Target, Immunity protein 7 from Streptomycetaceae: MFEYHGWINVQESAGAGADDDDFDDGRLREIVEGIERRIREIDSPYLLDLRWMNGQVFVHVGGFPNHRDAEIVGFFQEIGERAPGSYGLLHVRDDEDPARENEVLVIRMVRGRVTEHSEPLLSPCIPLLEDQFEG

Starting antibody Fv: VH: EVQLVESGGGLVQPGGSLRLSCAASGFTLSYYIMTWVRQAPGKGLEWVSVINNNGKTYYADSVKGRFTISRHNSKNTLFLQMNSLRAEDTAVYYCARLDGDGNMAVWGQGTTVTVSS VL: DIQMTQSPSSLSASVGDRVTITCRASQSVIFFLNWYQQKPGKAPKLLIFAASKLHTGAPSRFSGSGSGTDFTLTISSLQPEDFATYYCQQFEFRGRSTFGQGTKLEIK

A model of the two together, with the target as the first chain:
Amino acid sequence: MFEYHGWINVQESAGAGADDDDFDDGRLREIVEGIERRIREIDSPYLLDLRWMNGQVFVHVGGFPNHRDAEIVGFFQEIGERAPGSYGLLHVRDDEDPARENEVLVIRMVRGRVTEHSEPLLSPCIPLLEDQFEG
Amino acid sequence: EVQLVESGGGLVQPGGSLRLSCAASGFTLSYYIMTWVRQAPGKGLEWVSVINNNGKTYYADSVKGRFTISRHNSKNTLFLQMNSLRAEDTAVYYCARLDGDGNMAVWGQGTTVTVSS
Amino acid sequence: DIQMTQSPSSLSASVGDRVTITCRASQSVIFFLNWYQQKPGKAPKLLIFAASKLHTGAPSRFSGSGSGTDFTLTISSLQPEDFATYYCQQFEFRGRSTFGQGTKLEIK
């Protein structure tokens, strides 16, 4: 079983916050058009959505296929490479990965670069998650 | 009820300055993307300026360097400072609210600016 | 900047006619193409947003279609109150915008 949930705020430049006067809507348009094309090519039976919300461009993903979906994981990384200002999270549970079968993997995107982390708050054993919330 | 009311229009000589206000009621102005749009007599609509909910601003080329959009959160009011006015700036000026889904249904009634010697 | 070109610039039609107005963008419009109705002395009134979504205050005889660079506003059966000027508008992602030059719809 392979379960994934994620989102990306799509940003065309890693330096956007440092020089706010120089947004490049032309470059962002090119990136978003590429994302649209990739979404059509992937043709996922699950959540794969590109949407403008309140001045921001977001991608949302979520699915529960029987086996690892390398294309979705690759797509998450691909957005970071094409849109180096982007940030987001992708949570993955993959019970076919011997190294990580008992954990939720967090793939974190910061300035387009992805890194892998273990989820500190969540376990694949769902009943334990409902026992108590600690703030 | 959600409402926008423009004020501050009038007659001004070329090279003069004028400050327009847009008072918002029924919503918190700083949560929305806010826009100024103008319409010269007998002409079409022309986008002038926008301020994003994060405070970033953009201008049409025709007004860049002369006009400044701003907001005052405690007054719930949008402003357009217009300097170095020209005859071609003569128009009705509207403020409008852009909602998070791309809807722009909330407009003021407009205020008239006449630039004439 | 994206230029928006409306066609026709003016149009004469009779009550009951089906009317189409087109808007062409110089570059692709991905998320936002809005249509407005304006009567003399009044602020513009939103009809359609996001190319095809009918605003809740707009009559159902109005519809929008299109994507990319070519967009259409359709009035299925023209009513007397529909004689006005119509504008398309696009937004770039961060709120920069342009309007078409307008289409004046007149009684004939």
């Amino acid at each position: 079983m392979f379960e994934y949930h994620g989102w990306i705020n799509v940003q065309e430049s890693a330096g956007a916050g440092a020089d706010d006067d120089d947004f490049d809507d032309g470059r962002l348009r090119e990136i978003v058009e590429g994302i649209e094309r990739r979404i059509r090519e992937i043709d996922s039976p699950y959540l794969l959505d590109l949407r403008w919300m309140n001045g921001q461009v977001f991608v949302h993903v979520g699915g529960f296929p029987n086996h690892r979906d390398a294309e979705i994981v690759g797509f998450f990384q691909e957005i970071g490479e094409r849109a180096p200002g982007s940030y987001g999270l992708l949570h993955v549970r993959d019970d076919e990965d011997p190294a990580r079968e008992n954990e939720v993997l967090v793939i974190r995107m910061v300035r387009g670069r992805v890194t892998e982390h273990s989820e500190p708050l969540l376990s694949p054993c769902i009943p334990l998650l409902e026992d108590q919330f600690e703030g | 009820e959600v409402q926008l009311v423009e004020s501050g229009g009038g007659l001004v000589q070329p090279g003069g300055s004028l400050r327009l206000s847009c008072a918002a009621s029924g919503f918190t102005l700083s949560y929305y993307i806010m826009t100024w749009v103008r319409q010269a007599p007998g002409k079409g609509l022309e986008w002038v300026s926008v301020i994003n909910n994060n405070g970033k601003t953009y201008y049409a080329d025709s007004v860049k360097g002369r006009f400044t959009i701003s907001r005052h959160n405690s007054k719930n009011t949008l402003f357009l400072q217009m300097n170095s006015l020209r005859a071609e700036d003569t128009a009705v000026y509207y403020c409008a609210r852009l909602d998070g889904d791309g809807n722009m249904a909330v407009w003021g009634q407009g205020t008239t600016v006449t630039v004439s010697s | 900047d994206i230029q928006m070109t409306q066609s026709p610039s003016s149009l004469s039609a009779s009550v009951g006619d089906r009317v189409t107005i087109t808007c062409r963008a110089s570059q692709s419009v991905i998320f936002f193409l809005n249509w407005y109705q304006q009567k003399p002395g009044k602020a513009p009134k939103l009809l359609i947003f996001a190319a095809s979504k009918l605003h809740t205050g707009a009559p159902s005889r109005f519809s929008g279609s299109g994507s990319g660079t070519d967009f259409t506003l359709t009035i299925s059966s023209l009513q007397p109150e529909d004689f006005a000027t119509y504008y398309c508008q696009q937004f770039e992602f961060r709120g920069r915008s342009t309007f078409g030059q307008g289409t004046k719809l007149e009684i004939k």

The site spans a helical face (D25, L28, R29, V32, E33, E36, R40), strand residues L50 to M53 and V57, and loops carrying Q11, E12, D20 to D24, N54 and G55. Binder residues are marked HC (heavy chain) or LC (light chain), and unmarked residues belong to the target. Numbering is sequential along each chain. All structures and changes in binding described here are computed, not measured. Each mutant is built on and compared with the template, the best design so far.

## Mutant 1

HC I33Y replaces a CDR-H1 isoleucine that rests against W52. Predicted binding is far weaker. The mutant has no reliable pose, but a tyrosine may be too large for the space beside the tryptophan.

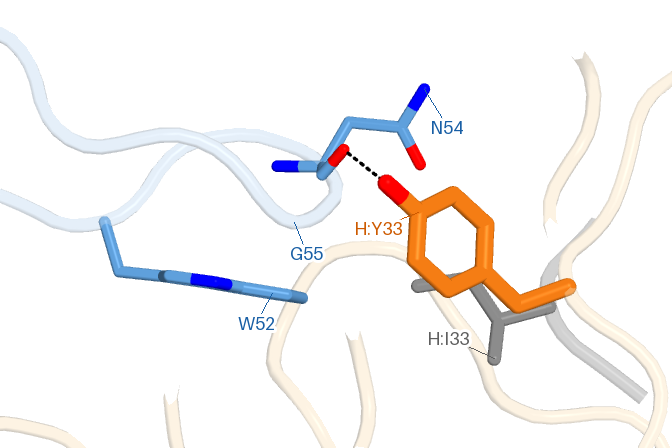
HC I33Y near target W52, N54 and G55, with the old side chain gray, the new one orange and target residues blue. Dashes in these pictures mark polar contacts in a single prediction; the text goes by what most predictions agree on, which may be fewer bonds.

## Mutant 2

HC L98P, HC D99G and LC F32S change three neighbors of W52: the leucine and phenylalanine lie against it, and the aspartate grazes it. The calculation strongly disfavors the set. No dependable pose emerges, though stripping hydrophobic cover from W52 is a plausible cause.

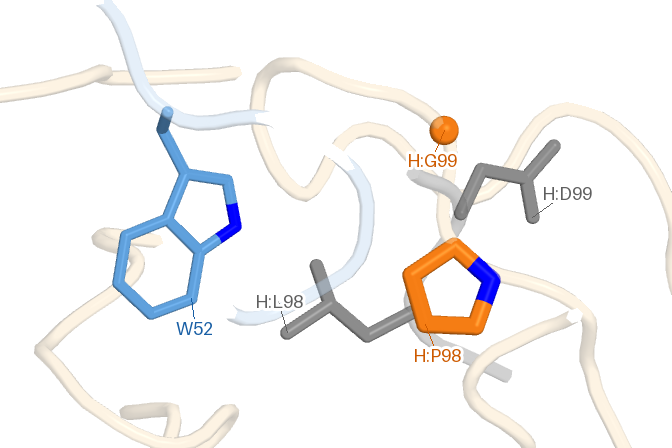
HC L98P and HC D99G with target W52.

## Mutant 3

HC Y58M, HC G102H and LC E92H come together. The tyrosine skims D20 and F23, the glycine skims W52, and the glutamate sits near the like-charged D25. The combination is predicted to destabilize the complex greatly. Its pose is too uncertain to show why.

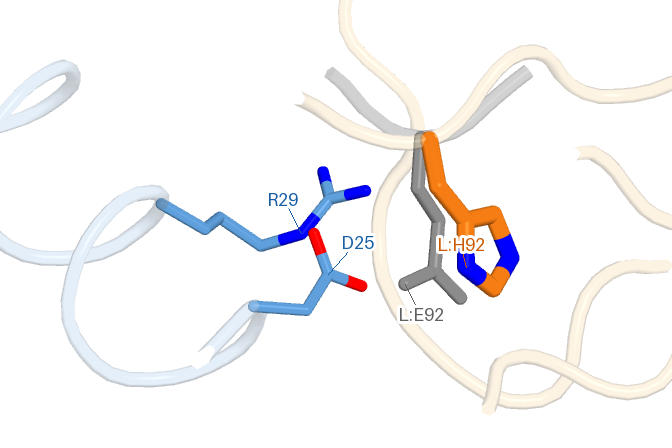
LC E92H with target D25 and R29.

## Mutant 4

HC Y31K alters a residue at the edge of N54, while HC L98G and HC G102R alter close and marginal neighbors of W52, respectively. Predicted binding is much weaker. The pose is again unreliable; losing the leucine may matter, but its effect is not isolated.

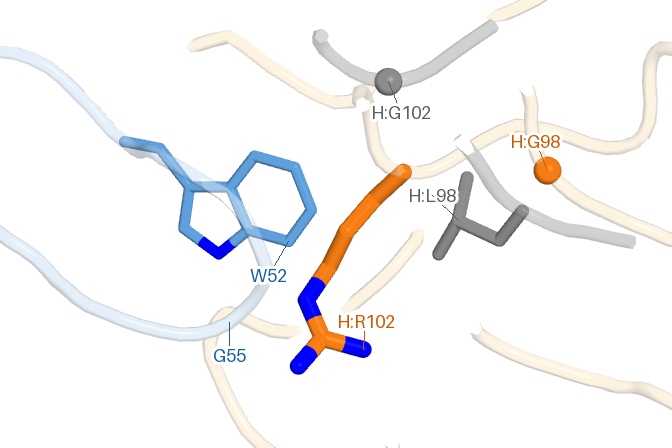
HC G102R and HC L98G, laid onto the template's pose, with target W52 and G55.

## Mutant 5

HC Y58R replaces the CDR-H2 tyrosine that only brushes D20 and F23. It is predicted to stabilize the complex and becomes the template. The arginine forms salt bridges with D20 and D25 and lies against F23. A long cationic side chain seems well matched to an aromatic ring set among carboxylates. Elsewhere, HC I33 reaches N54 and HC Y59 and HC K64 reach D20, while LC F31 and LC F93 give up some contact.

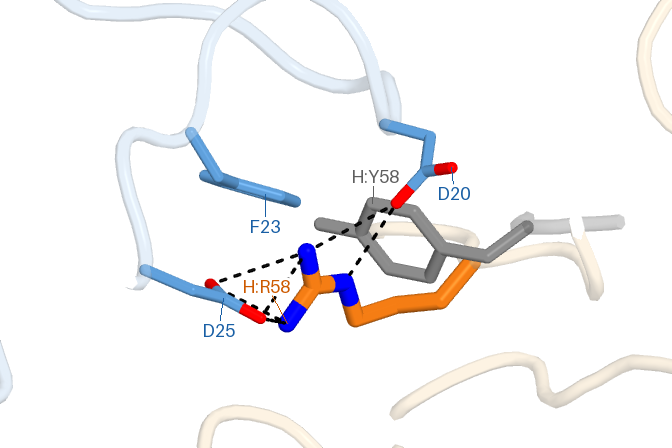
HC Y58R with target D20, F23 and D25.

## Mutant 6

HC I33Y and LC F32L change residues lying on W52, the former also on N54, and HC R58Y reverts the arginine that bridges D20 and D25. The mutant is heavily disfavored by the calculation. HC Y33 touches W52, N54 and G55 and hydrogen-bonds to the N54 backbone, but the position 58 salt bridges vanish and LC L32 hardly reaches W52. Both HC residues were already inferior in single comparisons, so LC F32L cannot be judged here.

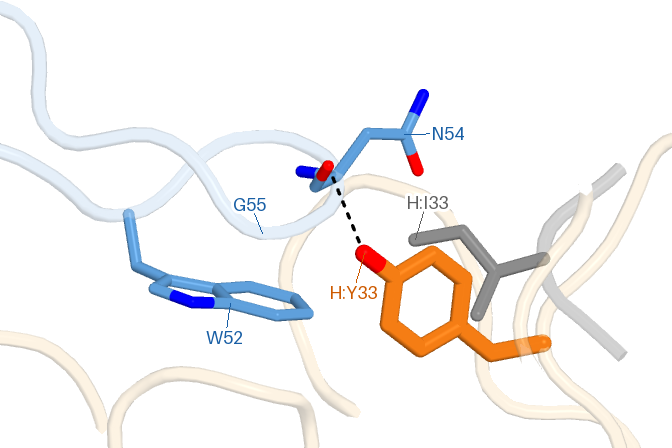
HC I33Y with target W52, N54 and G55.

## Mutant 7

HC N53T changes a light contact with N54, and LC F32I a contact with W52. LC R94I replaces a CDR-L3 arginine that hydrogen-bonds to Q11, pairs with E12, rests on F23 and meets G55 backbone to backbone. Predicted binding is weaker. HC T53 and LC I32 keep their predecessors' contacts, but LC I94 touches only D25, the pose shifts, and HC R58 loses D20 and F23. Removing the arginine's polar network is the likeliest cause.

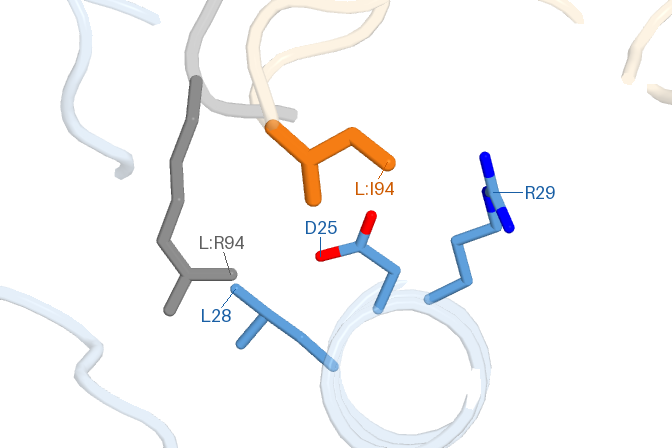
LC R94I, with the old binder laid onto the new pose, near target D25, L28 and R29.

## Mutant 8

HC K56R exchanges a CDR-H2 lysine lying along A18 and F23. Predicted binding is essentially unchanged, and the template stays. The arginine keeps F23 and trades A18 for a hydrogen bond to the G17 backbone. Either long, basic side chain appears to serve.

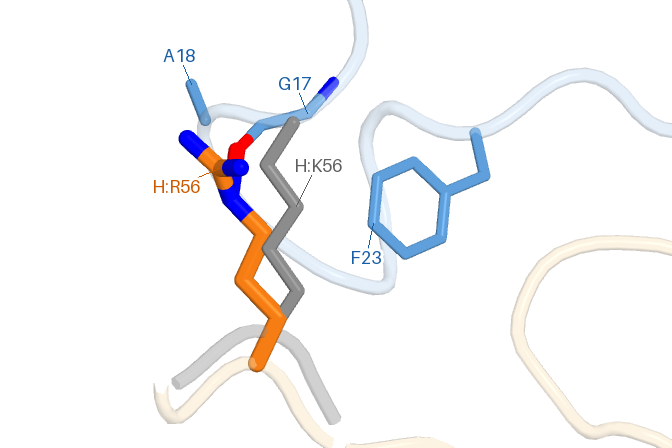
HC K56R with target G17, A18 and F23.

## Mutant 9

HC Y59F changes a residue whose backbone bonds to D20; HC L98N and HC G102E change the leucine on W52 and the glycine just beside it. The calculation disfavors this mutant. HC E102 lies against W52 and N54 and bonds to the N54 and G55 backbones. However, HC N98 leaves the target, HC F59 only grazes D20, and HC G100 loses its backbone bond to N54. The new contacts apparently cannot offset these losses.

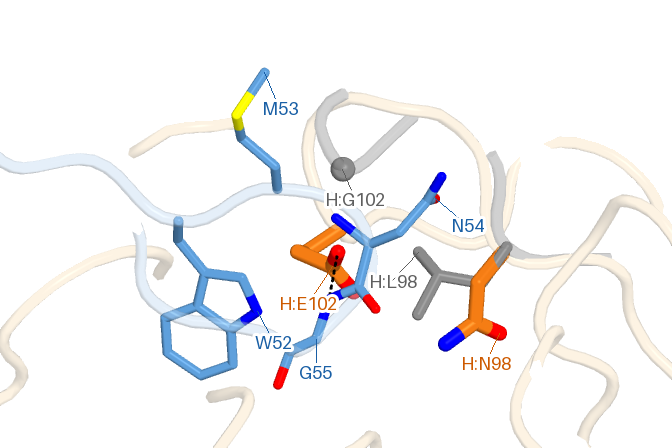
HC G102E and HC L98N with target W52, M53, N54 and G55.

## Mutant 10

HC I33P replaces the isoleucine touching W52 and N54. This single mutation is predicted to destabilize the complex severely. Proline loses W52 and scarcely meets N54, and the backbone bond from HC G100 to N54 disappears. Since tyrosine is also disfavored, the position probably needs a close fit in size and shape.

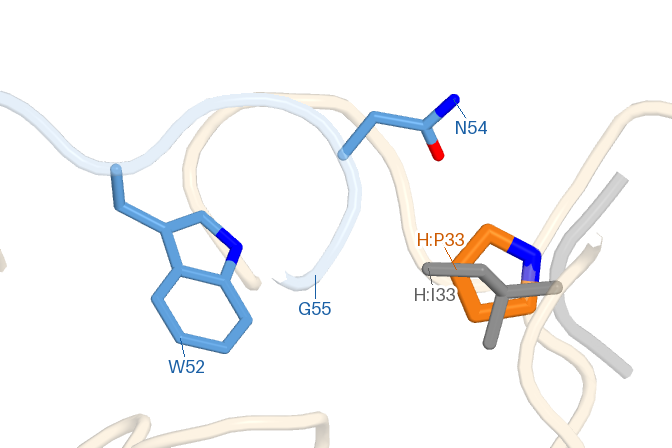
HC I33P with target W52, N54 and G55.

## Mutant 11

HC I33D puts a charge at that same position. It comes with HC T57R, whose threonine makes backbone bonds with A18 and D20, and LC S28G, whose serine has a backbone bond with R29. Predicted binding is far weaker. HC D33 loses W52, HC R57 keeps only A18, and LC G28 skims R29 and E33. Losing the isoleucine could be explanation enough, though the other mutations may contribute.

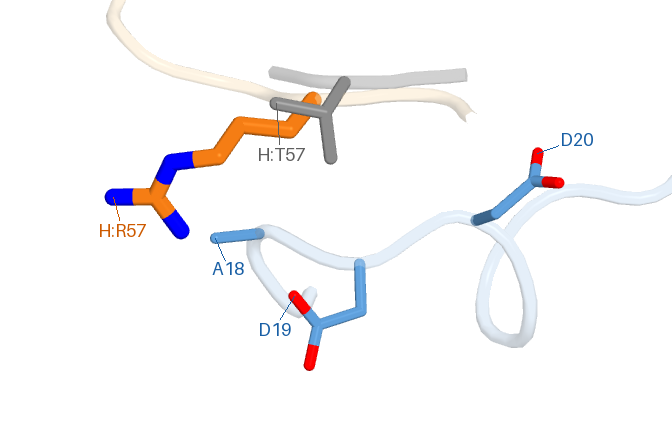
HC T57R with target A18, D19 and D20.

## Mutant 12

HC Y59R and HC G100P change residues with backbone bonds to D20 and N54, respectively, and LC R94D reverses the charge that pairs with E12. The set is predicted to destabilize the complex. HC R59 gains a salt bridge with D21, and HC P100 keeps the N54 bond. LC D94 loses the arginine's contacts and sits near D25, where repulsion is a likely cost.

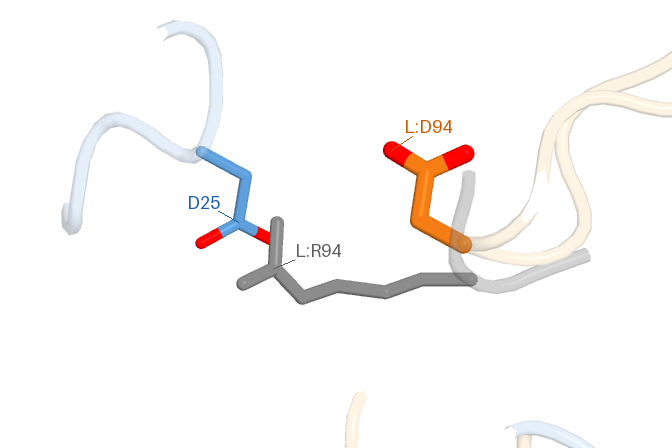
LC R94D, with the old binder laid onto the new pose, near target D25.

## Mutant 13

HC G100E changes the glycine bonded to the N54 backbone. In CDR-L1, LC I30F enlarges a residue on R29 and V32, and LC F32L shrinks one on W52. The calculation favors the mutant, and all three mutations enter the template. HC E100 keeps the backbone bond and now also rests on N54, LC F30 extends to E33 and E36, and LC L32 still meets W52. LC E92 gains a salt bridge with R29, while LC F31 slips off W52 and V57. Broader coverage of the helix may help, but the contributions cannot be separated.

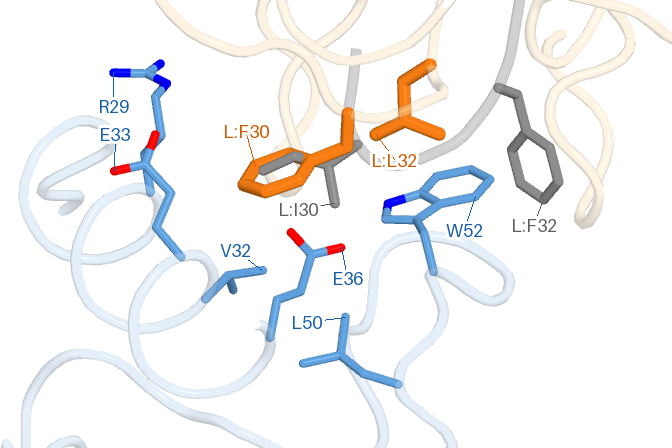
LC I30F and LC F32L with target R29, V32, E33, E36, L50 and W52.

## Mutant 14

LC S28K replaces a serine now just grazing R29 and E33. LC S52D lies away from the target, and LC F91I changes a residue that touches W52 in this template. Predicted binding is stronger, and the set is carried forward. LC K28 forms a backbone bond with R29 and a salt bridge with E36, despite the nearby positive R40. Neither LC D52 nor LC I91 holds a steady contact, but LC F31 settles onto V32, L50 and W52. The salt bridge and this repacking are both plausible sources of the gain.

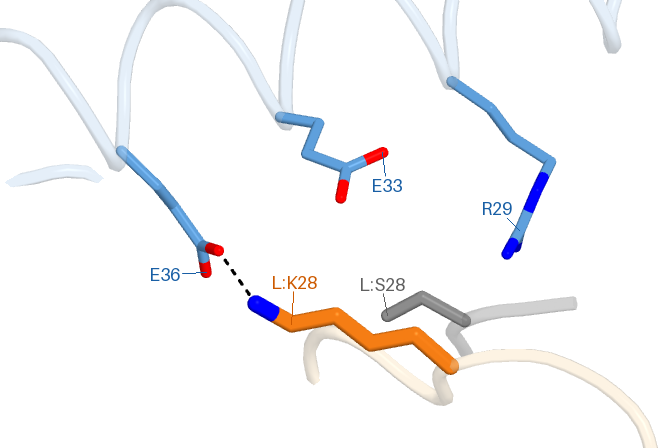
LC S28K with target R29, E33 and E36.

## Mutant 15

HC Y59K replaces a tyrosine that no longer has a lasting target contact. The calculation shows no clear preference, so the template is kept. The lysine only brushes D20, probably too loosely for its charge to count.

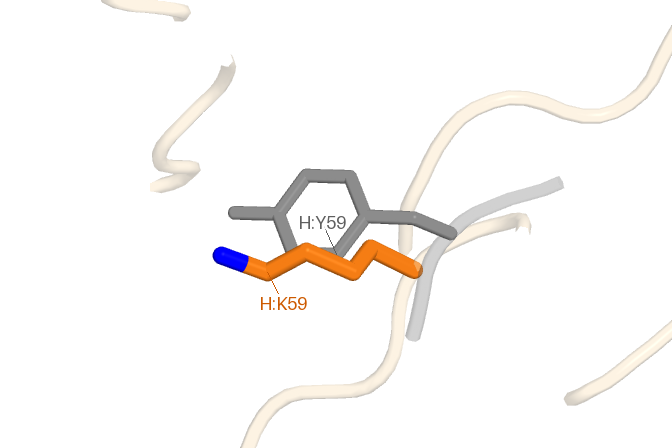
HC Y59K, with no target residue close enough to be drawn.

## Mutant 16

HC D101E lengthens a CDR-H3 acid at the fringe of W52. Predicted binding stays about the same, and the mutation is not adopted. The glutamate is just as peripheral and finds no new partner.

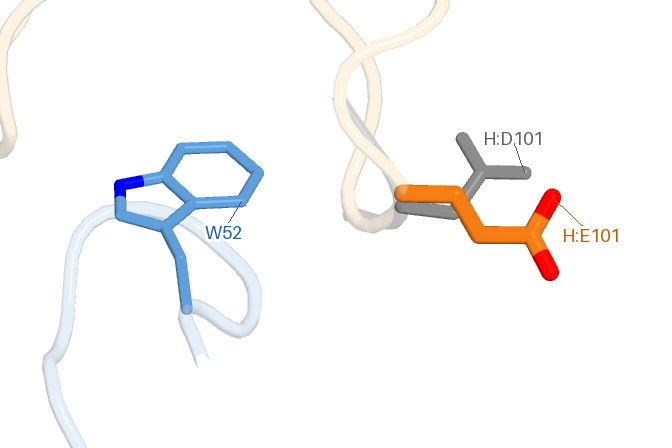
HC D101E with target W52.

## Mutant 17

HC I33V shortens the isoleucine on W52, HC G55Q changes a residue clear of the target, and HC G102H enlarges the glycine beside W52. The mutant is predicted to destabilize the complex substantially. HC H102 lies against W52 and bonds to its backbone, but HC V33 and HC Q55 make no steady contact, and LC F31 and LC F93 lose some packing. Valine may be too short, although the histidine also appeared in another strongly disfavored mutant.

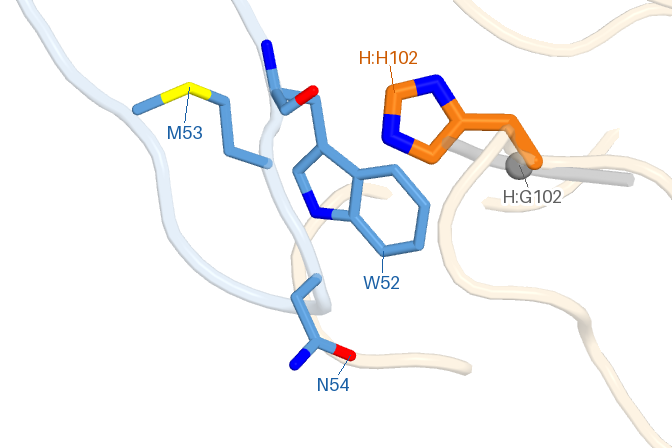
HC G102H with target W52, M53 and N54.

## The resulting design

Mutant 14 is the best overall: VH: EVQLVESGGGLVQPGGSLRLSCAASGFTLSYYIMTWVRQAPGKGLEWVSVINNNGKTRYADSVKGRFTISRHNSKNTLFLQMNSLRAEDTAVYYCARLDEDGNMAVWGQGTTVTVSS VL: DIQMTQSPSSLSASVGDRVTITCRASQKVFFLLNWYQQKPGKAPKLLIFAADKLHTGAPSRFSGSGSGTDFTLTISSLQPEDFATYYCQQIEFRGRSTFGQGTKLEIK

It carries HC Y58R and G100E, and LC S28K, I30F, F32L, S52D and F91I. Its predicted binding is far stronger than that of the starting Fv, and its interface is modelled with confidence.

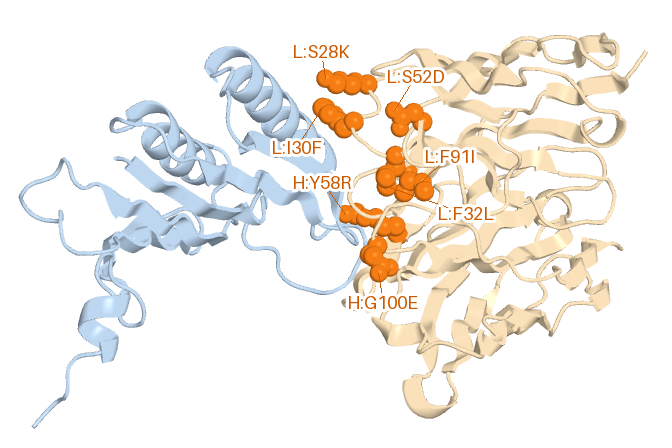
The final complex, with the target pale blue, the binder pale orange and side chains that differ from the start as orange spheres.

The predictions favor hydrophobic cover for W52 from HC I33, HC L98, LC F31 and LC L32, with phenylalanines at LC 30, 31 and 93 spreading over the helix and adjoining strands. Around this core they favor long, basic side chains: HC R58 on F23 and D25, LC R94 on Q11, E12 and F23, and lysine or arginine at HC 56. LC K28 opposite E36 and HC E100 on N54 also fit, though each arrived with other mutations.

The clearest thing to avoid is replacing HC I33, since every mutant that does so is strongly disfavored. Mutants that replace HC L98 or LC R94, or enlarge HC G102, are also disfavored, although those changes were never tested alone. Peripheral changes such as HC Y59K and HC D101E bring no predicted gain.